# A nanobody against a bacterial nuclear transport factor 2 family protein

Target sequence: MELAKQKEAATTFLRALDKLDPAMLDSLISDDFEFEMMGRLPGVKPIRGKDKFLANMPKTLTAMFPNGLNMKLLTVVAEGPHVAIQAESDTIAGNGRKYANRYHFYFLFNGDRIVQVREYNDVNLVREVFFS

Starting nanobody, numbered sequentially along the chain: QVQLQESGGGLVQAGGSLRLSCAASGSTSSFLLMDWDRQAPGKQRELVATITIAGITDYADSVKGRFTISRDNAKNTVYLQMNSLKPEDTAVYYCNAALLFSPGARIDYWGQGTQVTVSS

Folding the sequences together gives this model.
């Protein structure tokens, strides 16, 4: 897969999350897809499997971000099967608190499908907004 | 040490009503998402209703118009008002409460379940 097409697929993935578009996400990810937030929070584990991700993700995002993330994509880089995207969000979370996070998303491809996403973010903001 | 306790189950005749409650204790955080699921004998567990902390709801097609989910955020309690009950609604009803941290990070807590039996 060309690097330009990998970059497009990864940016489309993040826009589909922001728009709550599970059909688009389904078209981009492999059956064994894995999504993980890399912050150290007790009891938090990766979501493994496309079906689990697509079944749970709409409820989760609607609860956390009823008006979407308002995500801004910044730098996108790719090498081999790897894509990294810097992004920012700026929204009101479902509990009424302001949530403006900064991200470094890692994407691993196998052929034309995303098999892994790792979300690096400001975990202190996550704790402040969702843990208090 | 989060614990969920369901109550309000029982035996009721078809066409009757029940109100389930589920109180969550032991949490320092409010739950952004709370659900009611059910499992009938020999069947898979299914989602019945969901409610966000902002009050956004969704329902399984089989219960729309008959069941109403609501919550009291101050008490960390979720309710299920079940009207026009049918024998097909017979199941163990479970509440779920979720701590949500990102699209890919959540912790789910489940109650022990409460039996609802609808007789004809």
């Amino acid at each position: 897969m060309e690097l330009a097409k990998q970059k497009e697929a990864a940016t489309t993935f993040l826009r589909a999350l922001d728009k709550l578009d599970p059909a688009m996400l389904d078209s981009l990810i492999s059956d064994d897809f894995e999504f993980e937030m890399m912050g150290r929070l007790p009891g938090v584990k990766p979501i493994r499997g496309k079906d689990k991700f697509l079944a749970n993700m709409p409820k989760t995002l609607t609860a956390m971000f009823p008006n979407g993330l308002n995500m801004k994509l910044l730098t996108v880089v790719a090498e081999g099967p790897h894509v990294a995207i810097q992004a920012e969000s700026d929204t009101i979370a479902g509990n009424g608190r302001k949530y403006a996070n900064r991200y470094h998303f890692y994407f691993l491809f196998n052929g034309d499908r995303i098999v892994q996403v790792r979300e690096y973010n400001d975990v202190n903001l996550v704790r402040e907004v969702f843990f208090s | 040490q989060v614990q969920l306790q369901e109550s309000g189950g029982g035996l009721v005749q078809a066409g009757g009503s029940l109100r389930l409650s589920c109180a969550a204790s032991g949490s320092t955080s409010s739950f952004l998402l709370m659900d009611w699921d059910r499992q009938a004998p020999g069947k898979q567990r299914e989602l019945v209703a969901t409610i966000t902390i902002a009050g956004i709801t969704d329902y399984a097609d089989s219960v729309k118009g008959r069941f109403t989910i609501s919550r009291d955020n101050a008490k960390n309690t979720v309710y299920l008002q079940m009207n026009s009950l049918k024998p097909e609604d017979t199941a163990v009803y479970y509440c779920n409460a979720a701590l949500l941290f990102s699209p890919g990070a959540r912790i789910d807590y489940w109650g022990q379940g409460t039996q609802v039996t609808v007789s004809s």

All structures and binding outcomes here are computed predictions, not measurements.

## CDR1 and the middle of CDR3

What happens when the nanobody takes T28N and G104N together? T28 grazes target F131, and G104 lies loosely against target F35, M37, K45 and I47.

The pair is predicted to be tolerated, and the starting design stays as the template, the best so far. N104 hydrogen-bonds to the target backbone at M37 and K45, while N28 only brushes S132. Binder F101 loses target V44 and V126, which may offset the new bonds.

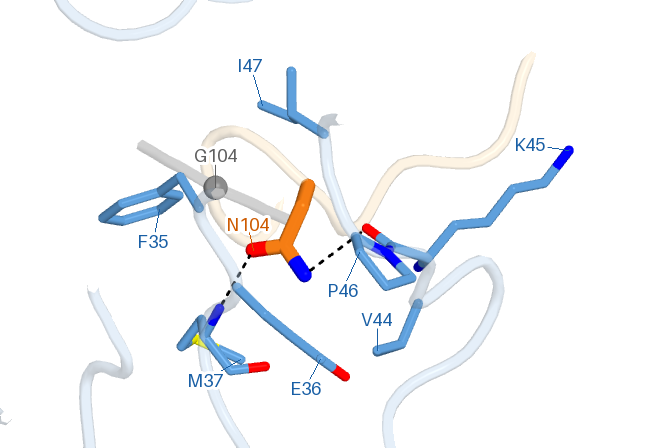
G104N beside target M37, K45 and I47, with the old side chain gray, the new one orange and target residues blue. These views use one predicted model apiece and draw its polar contacts as dashes; the discussion ignores those that don't recur across predictions.

Binder L32 rests on target A63, M64 and F130. How does L32I compare?

Predicted affinity is lower. Isoleucine keeps those partners, but the binder loses its contacts with target T62 and the salt bridge from its D35 to target K59. Branching nearer the backbone may shift how the nanobody sits.

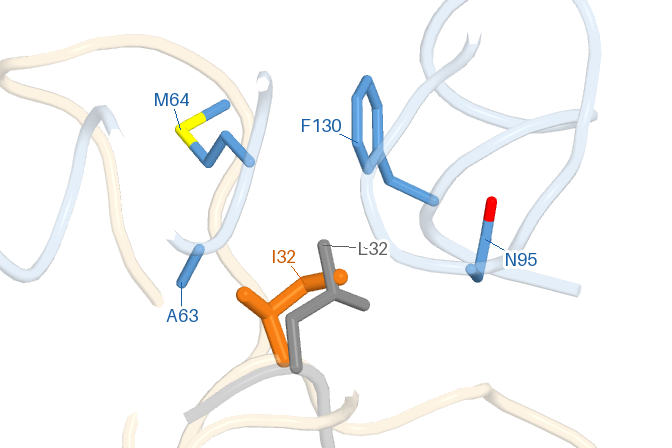
L32I with target A63, M64 and F130.

In CDR3, L100 lies against target T60 and M64, and S102 against target M37. What follows from L100W with S102T?

This step comes out far behind in the prediction, with no reliable placement on the target. Tryptophan may be too bulky for leucine's space, though the pair alone cannot assign blame.

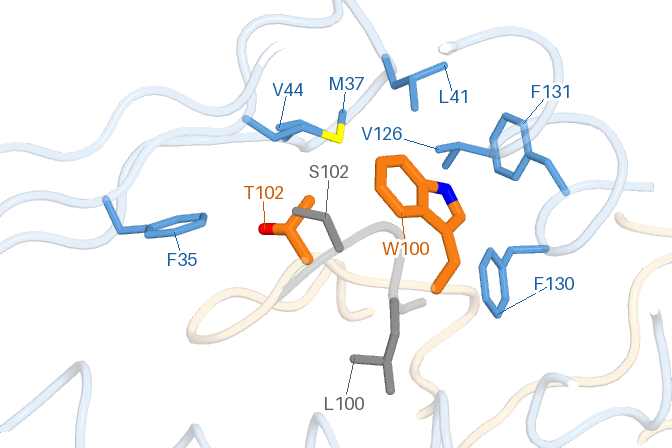
L100W and S102T, shown with target F35, M37, V126 and F130.

What about L100F alone, again replacing the leucine against target T60 and M64?

It is predicted to be severely damaging, and again no credible complex emerges. A rigid ring probably cannot fit against this target helix as leucine does.

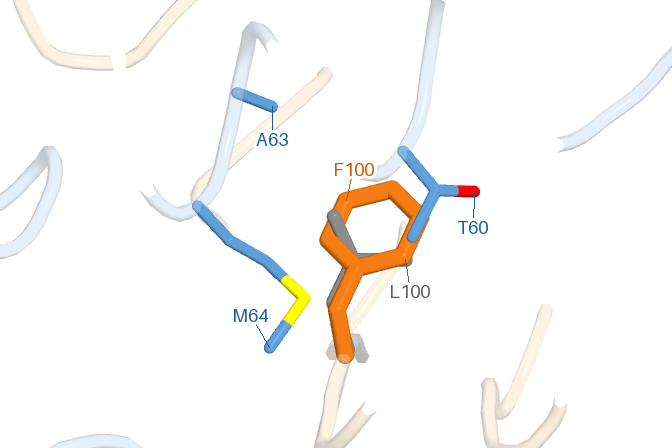
L100F near target T60, A63 and M64.

## CDR2 and the hydrophobic patch around target V44

Binder I53 touches target G94 and N95, while F101 sits among target L41, V44, V126 and F131. How do I53Q and F101Y fare together?

The prediction is about level, so the template stays. Q53 keeps only N95, and Y101 trades V44 for F130. Both swaps could be mild, or their effects could cancel.

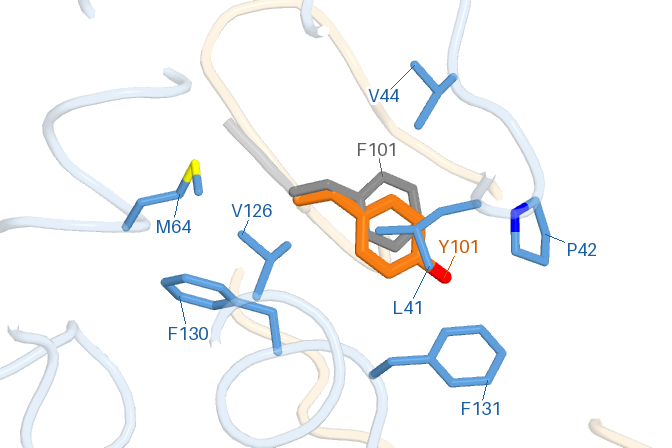
F101Y among target L41, V44, V126 and F131.

What if A54N, where the binder just brushes target G94, accompanies F101M in that same hydrophobic patch?

The pair underperforms in silico. N54 gains a hydrogen bond to the backbone of target G94, and M101 exchanges target L41 for M37, but contact with target T62 disappears. A flexible chain may fill the patch less well than a ring, although neither swap is isolated.

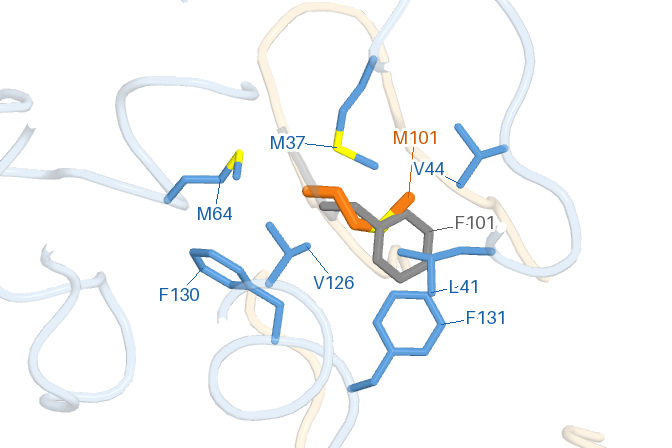
F101M with target M37, V44, V126 and F131.

## Serines and hydrophobic residues in the loops

Binder S29 touches target F131 and hydrogen-bonds to its backbone, and S102 meets target M37. What do S29N and S102T do?

They come out behind in the prediction. T102 adds target E119, but N29 lacks serine's hydrogen bond, a plausible cost, and the binder slips off target T62. Since a complex still forms with T102, tryptophan looks the likelier culprit in the earlier L100W pair.

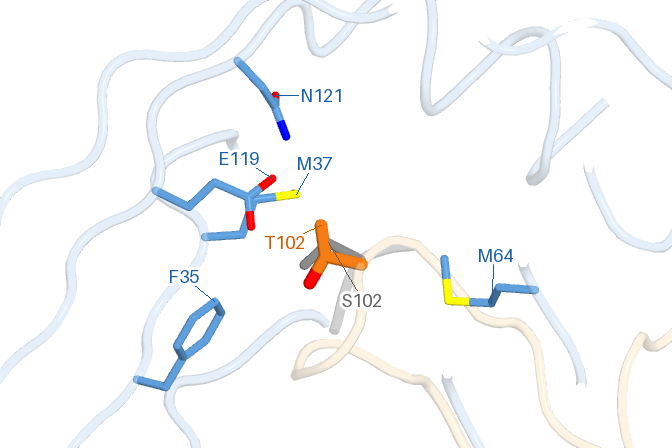
S102T near target F35, M37 and E119.

How does the template respond to L100M, against target T60 and M64, plus G104L, lightly touching target F35, M37, K45 and I47?

Predicted affinity is much lower, and the nanobody has no dependable position. Every replacement of L100 has now ended this way, suggesting a need for leucine's shape, though losing glycine's flexibility could contribute here.

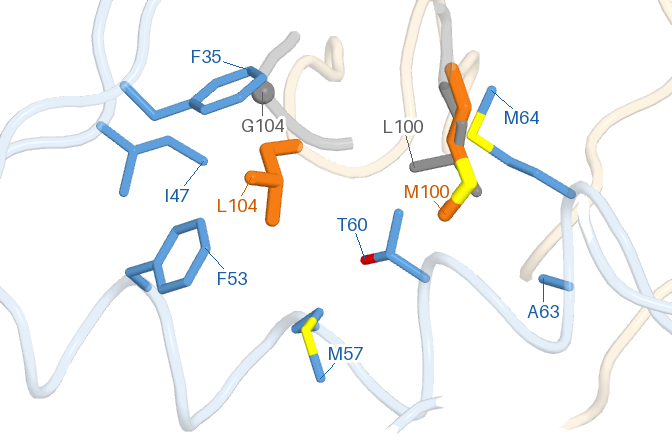
G104L and L100M with target F35, I47, T60 and M64.

Binder L32 contacts target A63, M64 and F130, and T50 skims target K59. What comes of L32F with T50S?

The pair is predicted to be advantageous and becomes the template. F32 keeps leucine's partners and extends to target G94 and N95, while binder A54 settles against G94. S50 still only skims K59. The ring's wider reach is a plausible explanation, but the swaps share the credit.

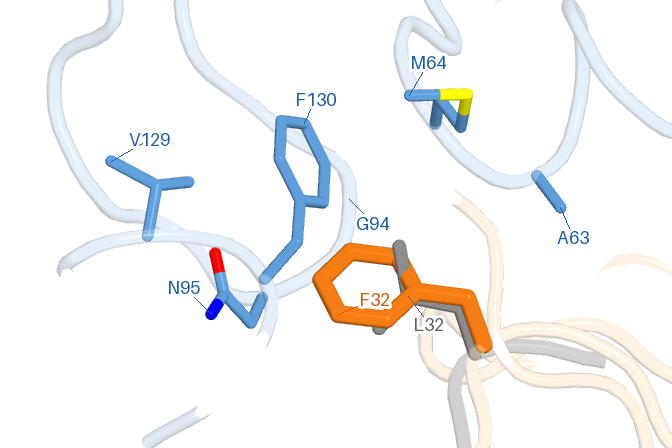
L32F among target A63, M64, G94, N95 and F130.

## CDR2 and the two sides of CDR3

On this template, what does I53Q do alone, where isoleucine lies against target G94 and N95?

It falls far behind in the prediction. Q53 retains only N95, and binder A54 also leaves G94. Isoleucine probably holds CDR2 against this loop better than a flexible polar chain. Its earlier partner, F101Y, may have masked the cost, though that template was different.

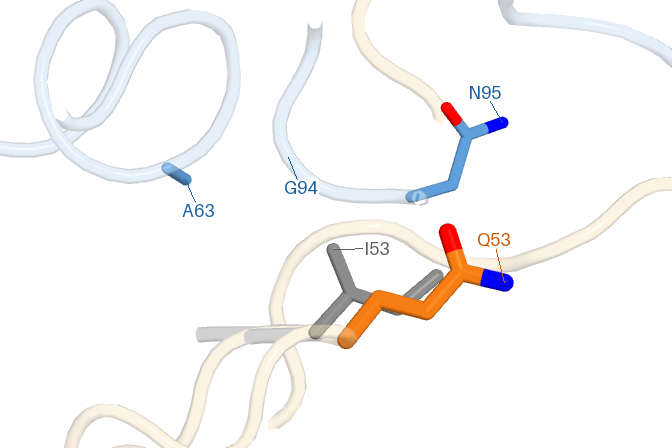
I53Q beside target G94 and N95.

Binder I56 touches target T62, and F101 now contacts target M37, L41, V44, V126 and F131. How do I56T and F101Q perform?

They underperform badly in silico. T56 makes no lasting contact. Q101 hydrogen-bonds to the backbone of target P42 but gives up M37, L41 and V126, and binder R106 loses its bond to target T60. Reduced hydrophobic contact at either position could be responsible.

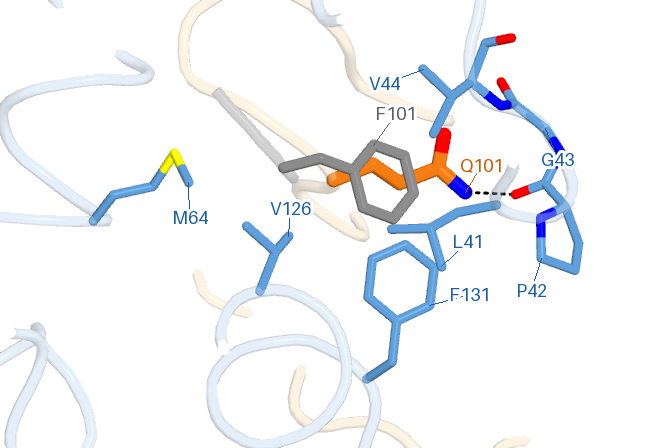
F101Q with target L41, P42, V44 and F131.

Binder L99 only grazes target F131. What is the effect of L99A?

The swap is predicted to be tolerated, without displacing the template. A99 has no steady partner and binder A54 leaves target G94, yet little changes overall. Unlike its neighbour L100, this leucine seems to contribute little.

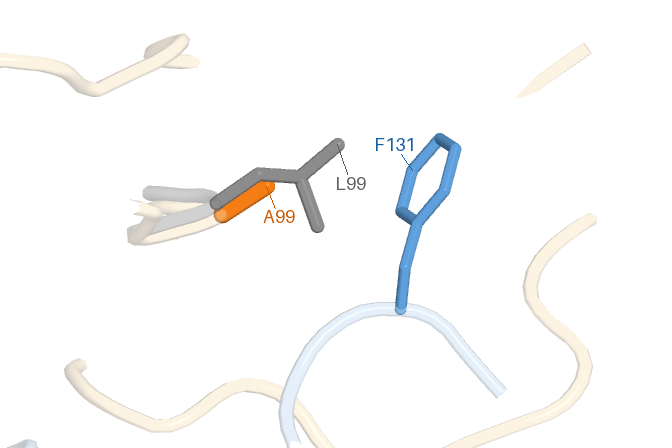
L99A near target F131.

## Side-chain size in CDR1 and CDR3

Binder S30 brushes target F130 and S132, and G104 brushes target F35, K45, P46 and I47. Where do S30W and G104L leave the design?

Predicted affinity is lower. W30 reaches target N95 and R97 and bonds to the backbone of S132, while L104 meets target F35, I47 and F53. Only binder A54's contact with target G94 is lost elsewhere, so the contacts do not explain the decline. A complex does form with L104, pointing toward L100M as the earlier problem.

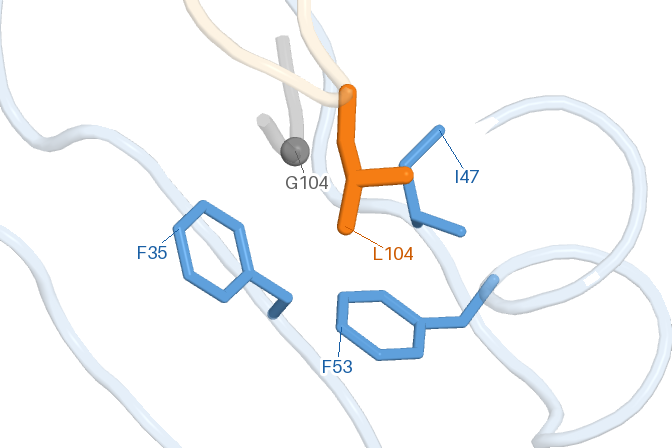
G104L with target F35, I47 and F53.

Binder F32 spans target A63, M64, G94, N95 and F130. What does F32I change?

It is predicted to be strongly damaging. I32 keeps only A63 and F130, and CDR2 loses contacts through A54 and I56. Isoleucine has now trailed both leucine and phenylalanine here, suggesting that reach and shape matter beyond hydrophobicity.

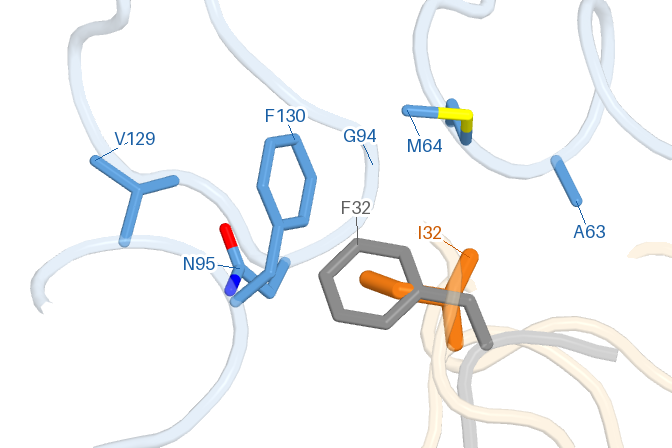
F32I among target A63, M64, G94, N95 and F130.

How does F101Y fare by itself, replacing the ring that contacts target M37, L41, V44, V126 and F131?

It outperforms the template in silico and is carried forward. Y101 keeps M37, V44 and F131 and hydrogen-bonds to the backbone of target K45, presumably through its hydroxyl. The backbone of binder G104 now bonds to target N56 and T60. These gains apparently outweigh losing L41, V126, the D35 salt bridge to target K59 and the R106 bond to target T60. Unlike glutamine, tyrosine adds a polar group while keeping the ring.

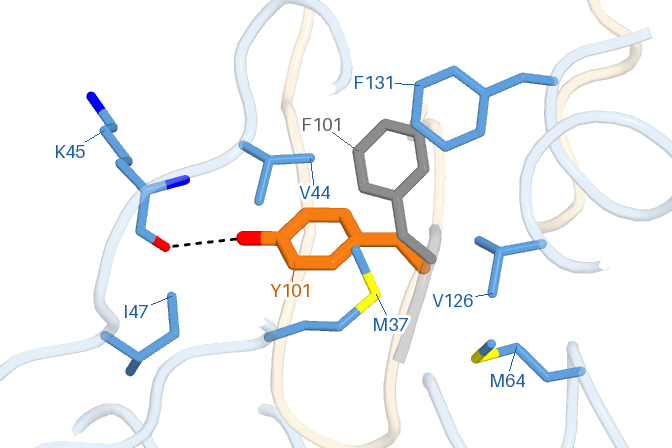
F101Y with target M37, V44, K45 and F131.

## CDR1 at the target's C-terminus

Binder S29 still touches target F131 and bonds to its backbone. What does S29D bring?

The swap is predicted to be damaging. D29 bonds to target S132 instead, and although binder D35 regains its salt bridge, Y101 loses target M37, V44 and K45. Moving this CDR1 anchor may unsettle CDR3.

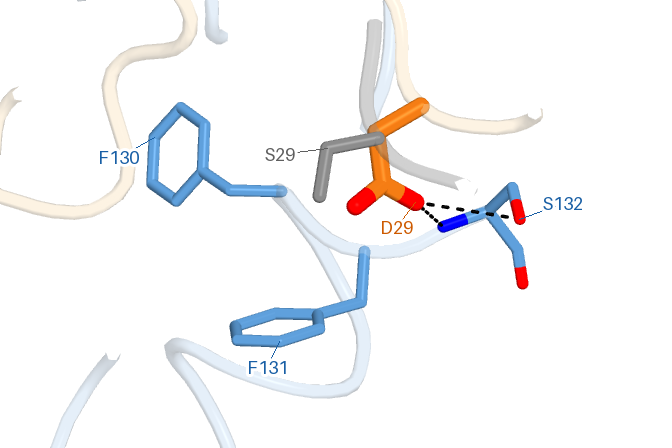
S29D beside target F131 and S132.

What about S30E, where the binder's serine lightly touches target F130 and S132?

It comes out far behind in the prediction. E30 hydrogen-bonds to target N95 and forms a salt bridge with target R97, but the hydrogen bonds from binder Y101 and G104 vanish. An exposed salt bridge probably repays little of that loss.

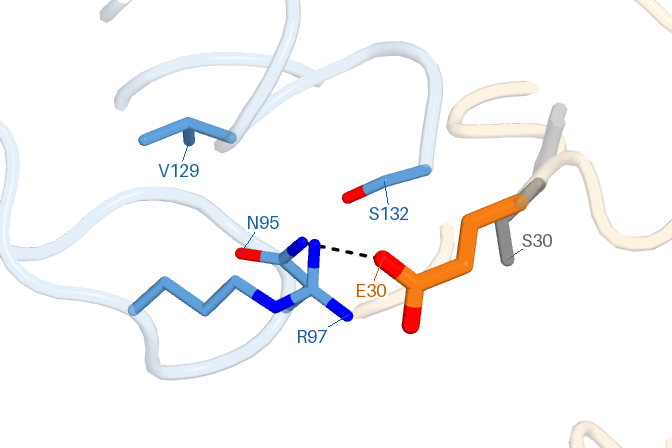
S30E near target N95, R97 and S132.

With binder S29 bonded to target F131 and A54 against target G94, how do S29K and A54S compare?

The pair underperforms in silico. S54 keeps G94, and K29 touches F131 without the hydrogen bond, while binder G104 loses its bond to target N56. Every replacement of S29 forfeits the F131 bond, making it a likely factor, though A54S is not tested alone.

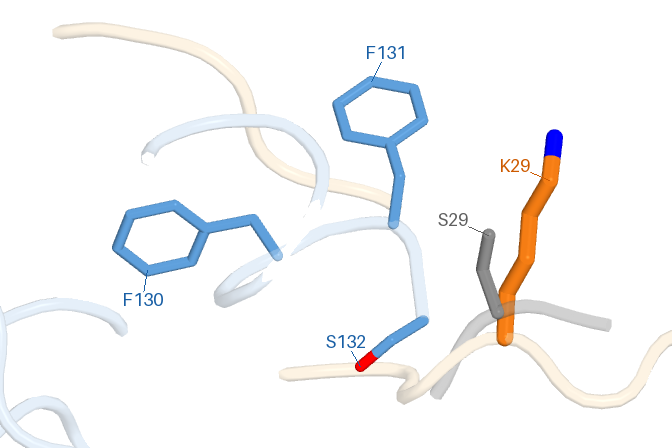
S29K beside target F130, F131 and S132.

## The resulting interface

The best design carries L32F, T50S and F101Y, and its predicted affinity is far higher than that of the start.

Its sequence: QVQLQESGGGLVQAGGSLRLSCAASGSTSSFFLMDWDRQAPGKQRELVASITIAGITDYADSVKGRFTISRDNAKNTVYLQMNSLKPEDTAVYYCNAALLYSPGARIDYWGQGTQVTVSS

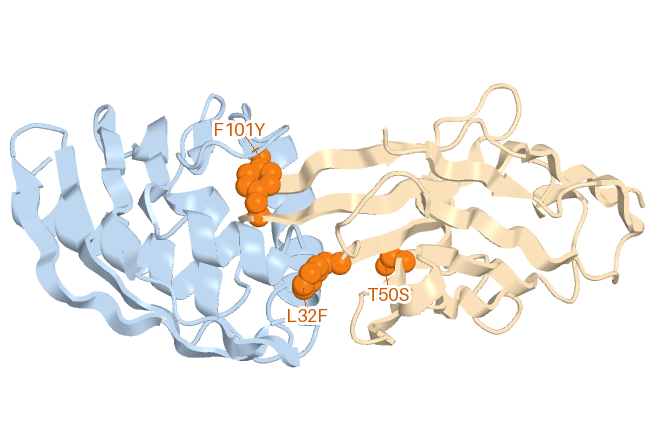
The whole final complex, with the target pale blue, the binder pale orange and side chains that differ from the start as orange spheres.

The predictions favor a few well-shaped hydrophobic side chains on the binder. Position 32 suits phenylalanine, linking target A63 and M64 to G94, N95 and F130. Position 100 suits leucine against target T60 and M64, and position 53 suits isoleucine against target G94 and N95. At 101, tyrosine does best, meeting target M37, V44 and F131 while bonding to the backbone of K45.

Small binder residues supply favored polar contacts: S29 to the backbone of target F131, and G104 to target N56 and T60. In the final model, binder S50 and D58 also engage target K59, and S102 bonds to target E119. Binder position 99 tolerates trimming.

The predictions disfavor replacing L100, isoleucine at 32, glutamine at 53, and larger or charged residues at 29 and 30. Losing the ring at 101 also looks costly, though it is tested only in pairs. A new hydrogen bond or salt bridge is not enough to raise predicted affinity, particularly when it loosens CDR3's hold on the target.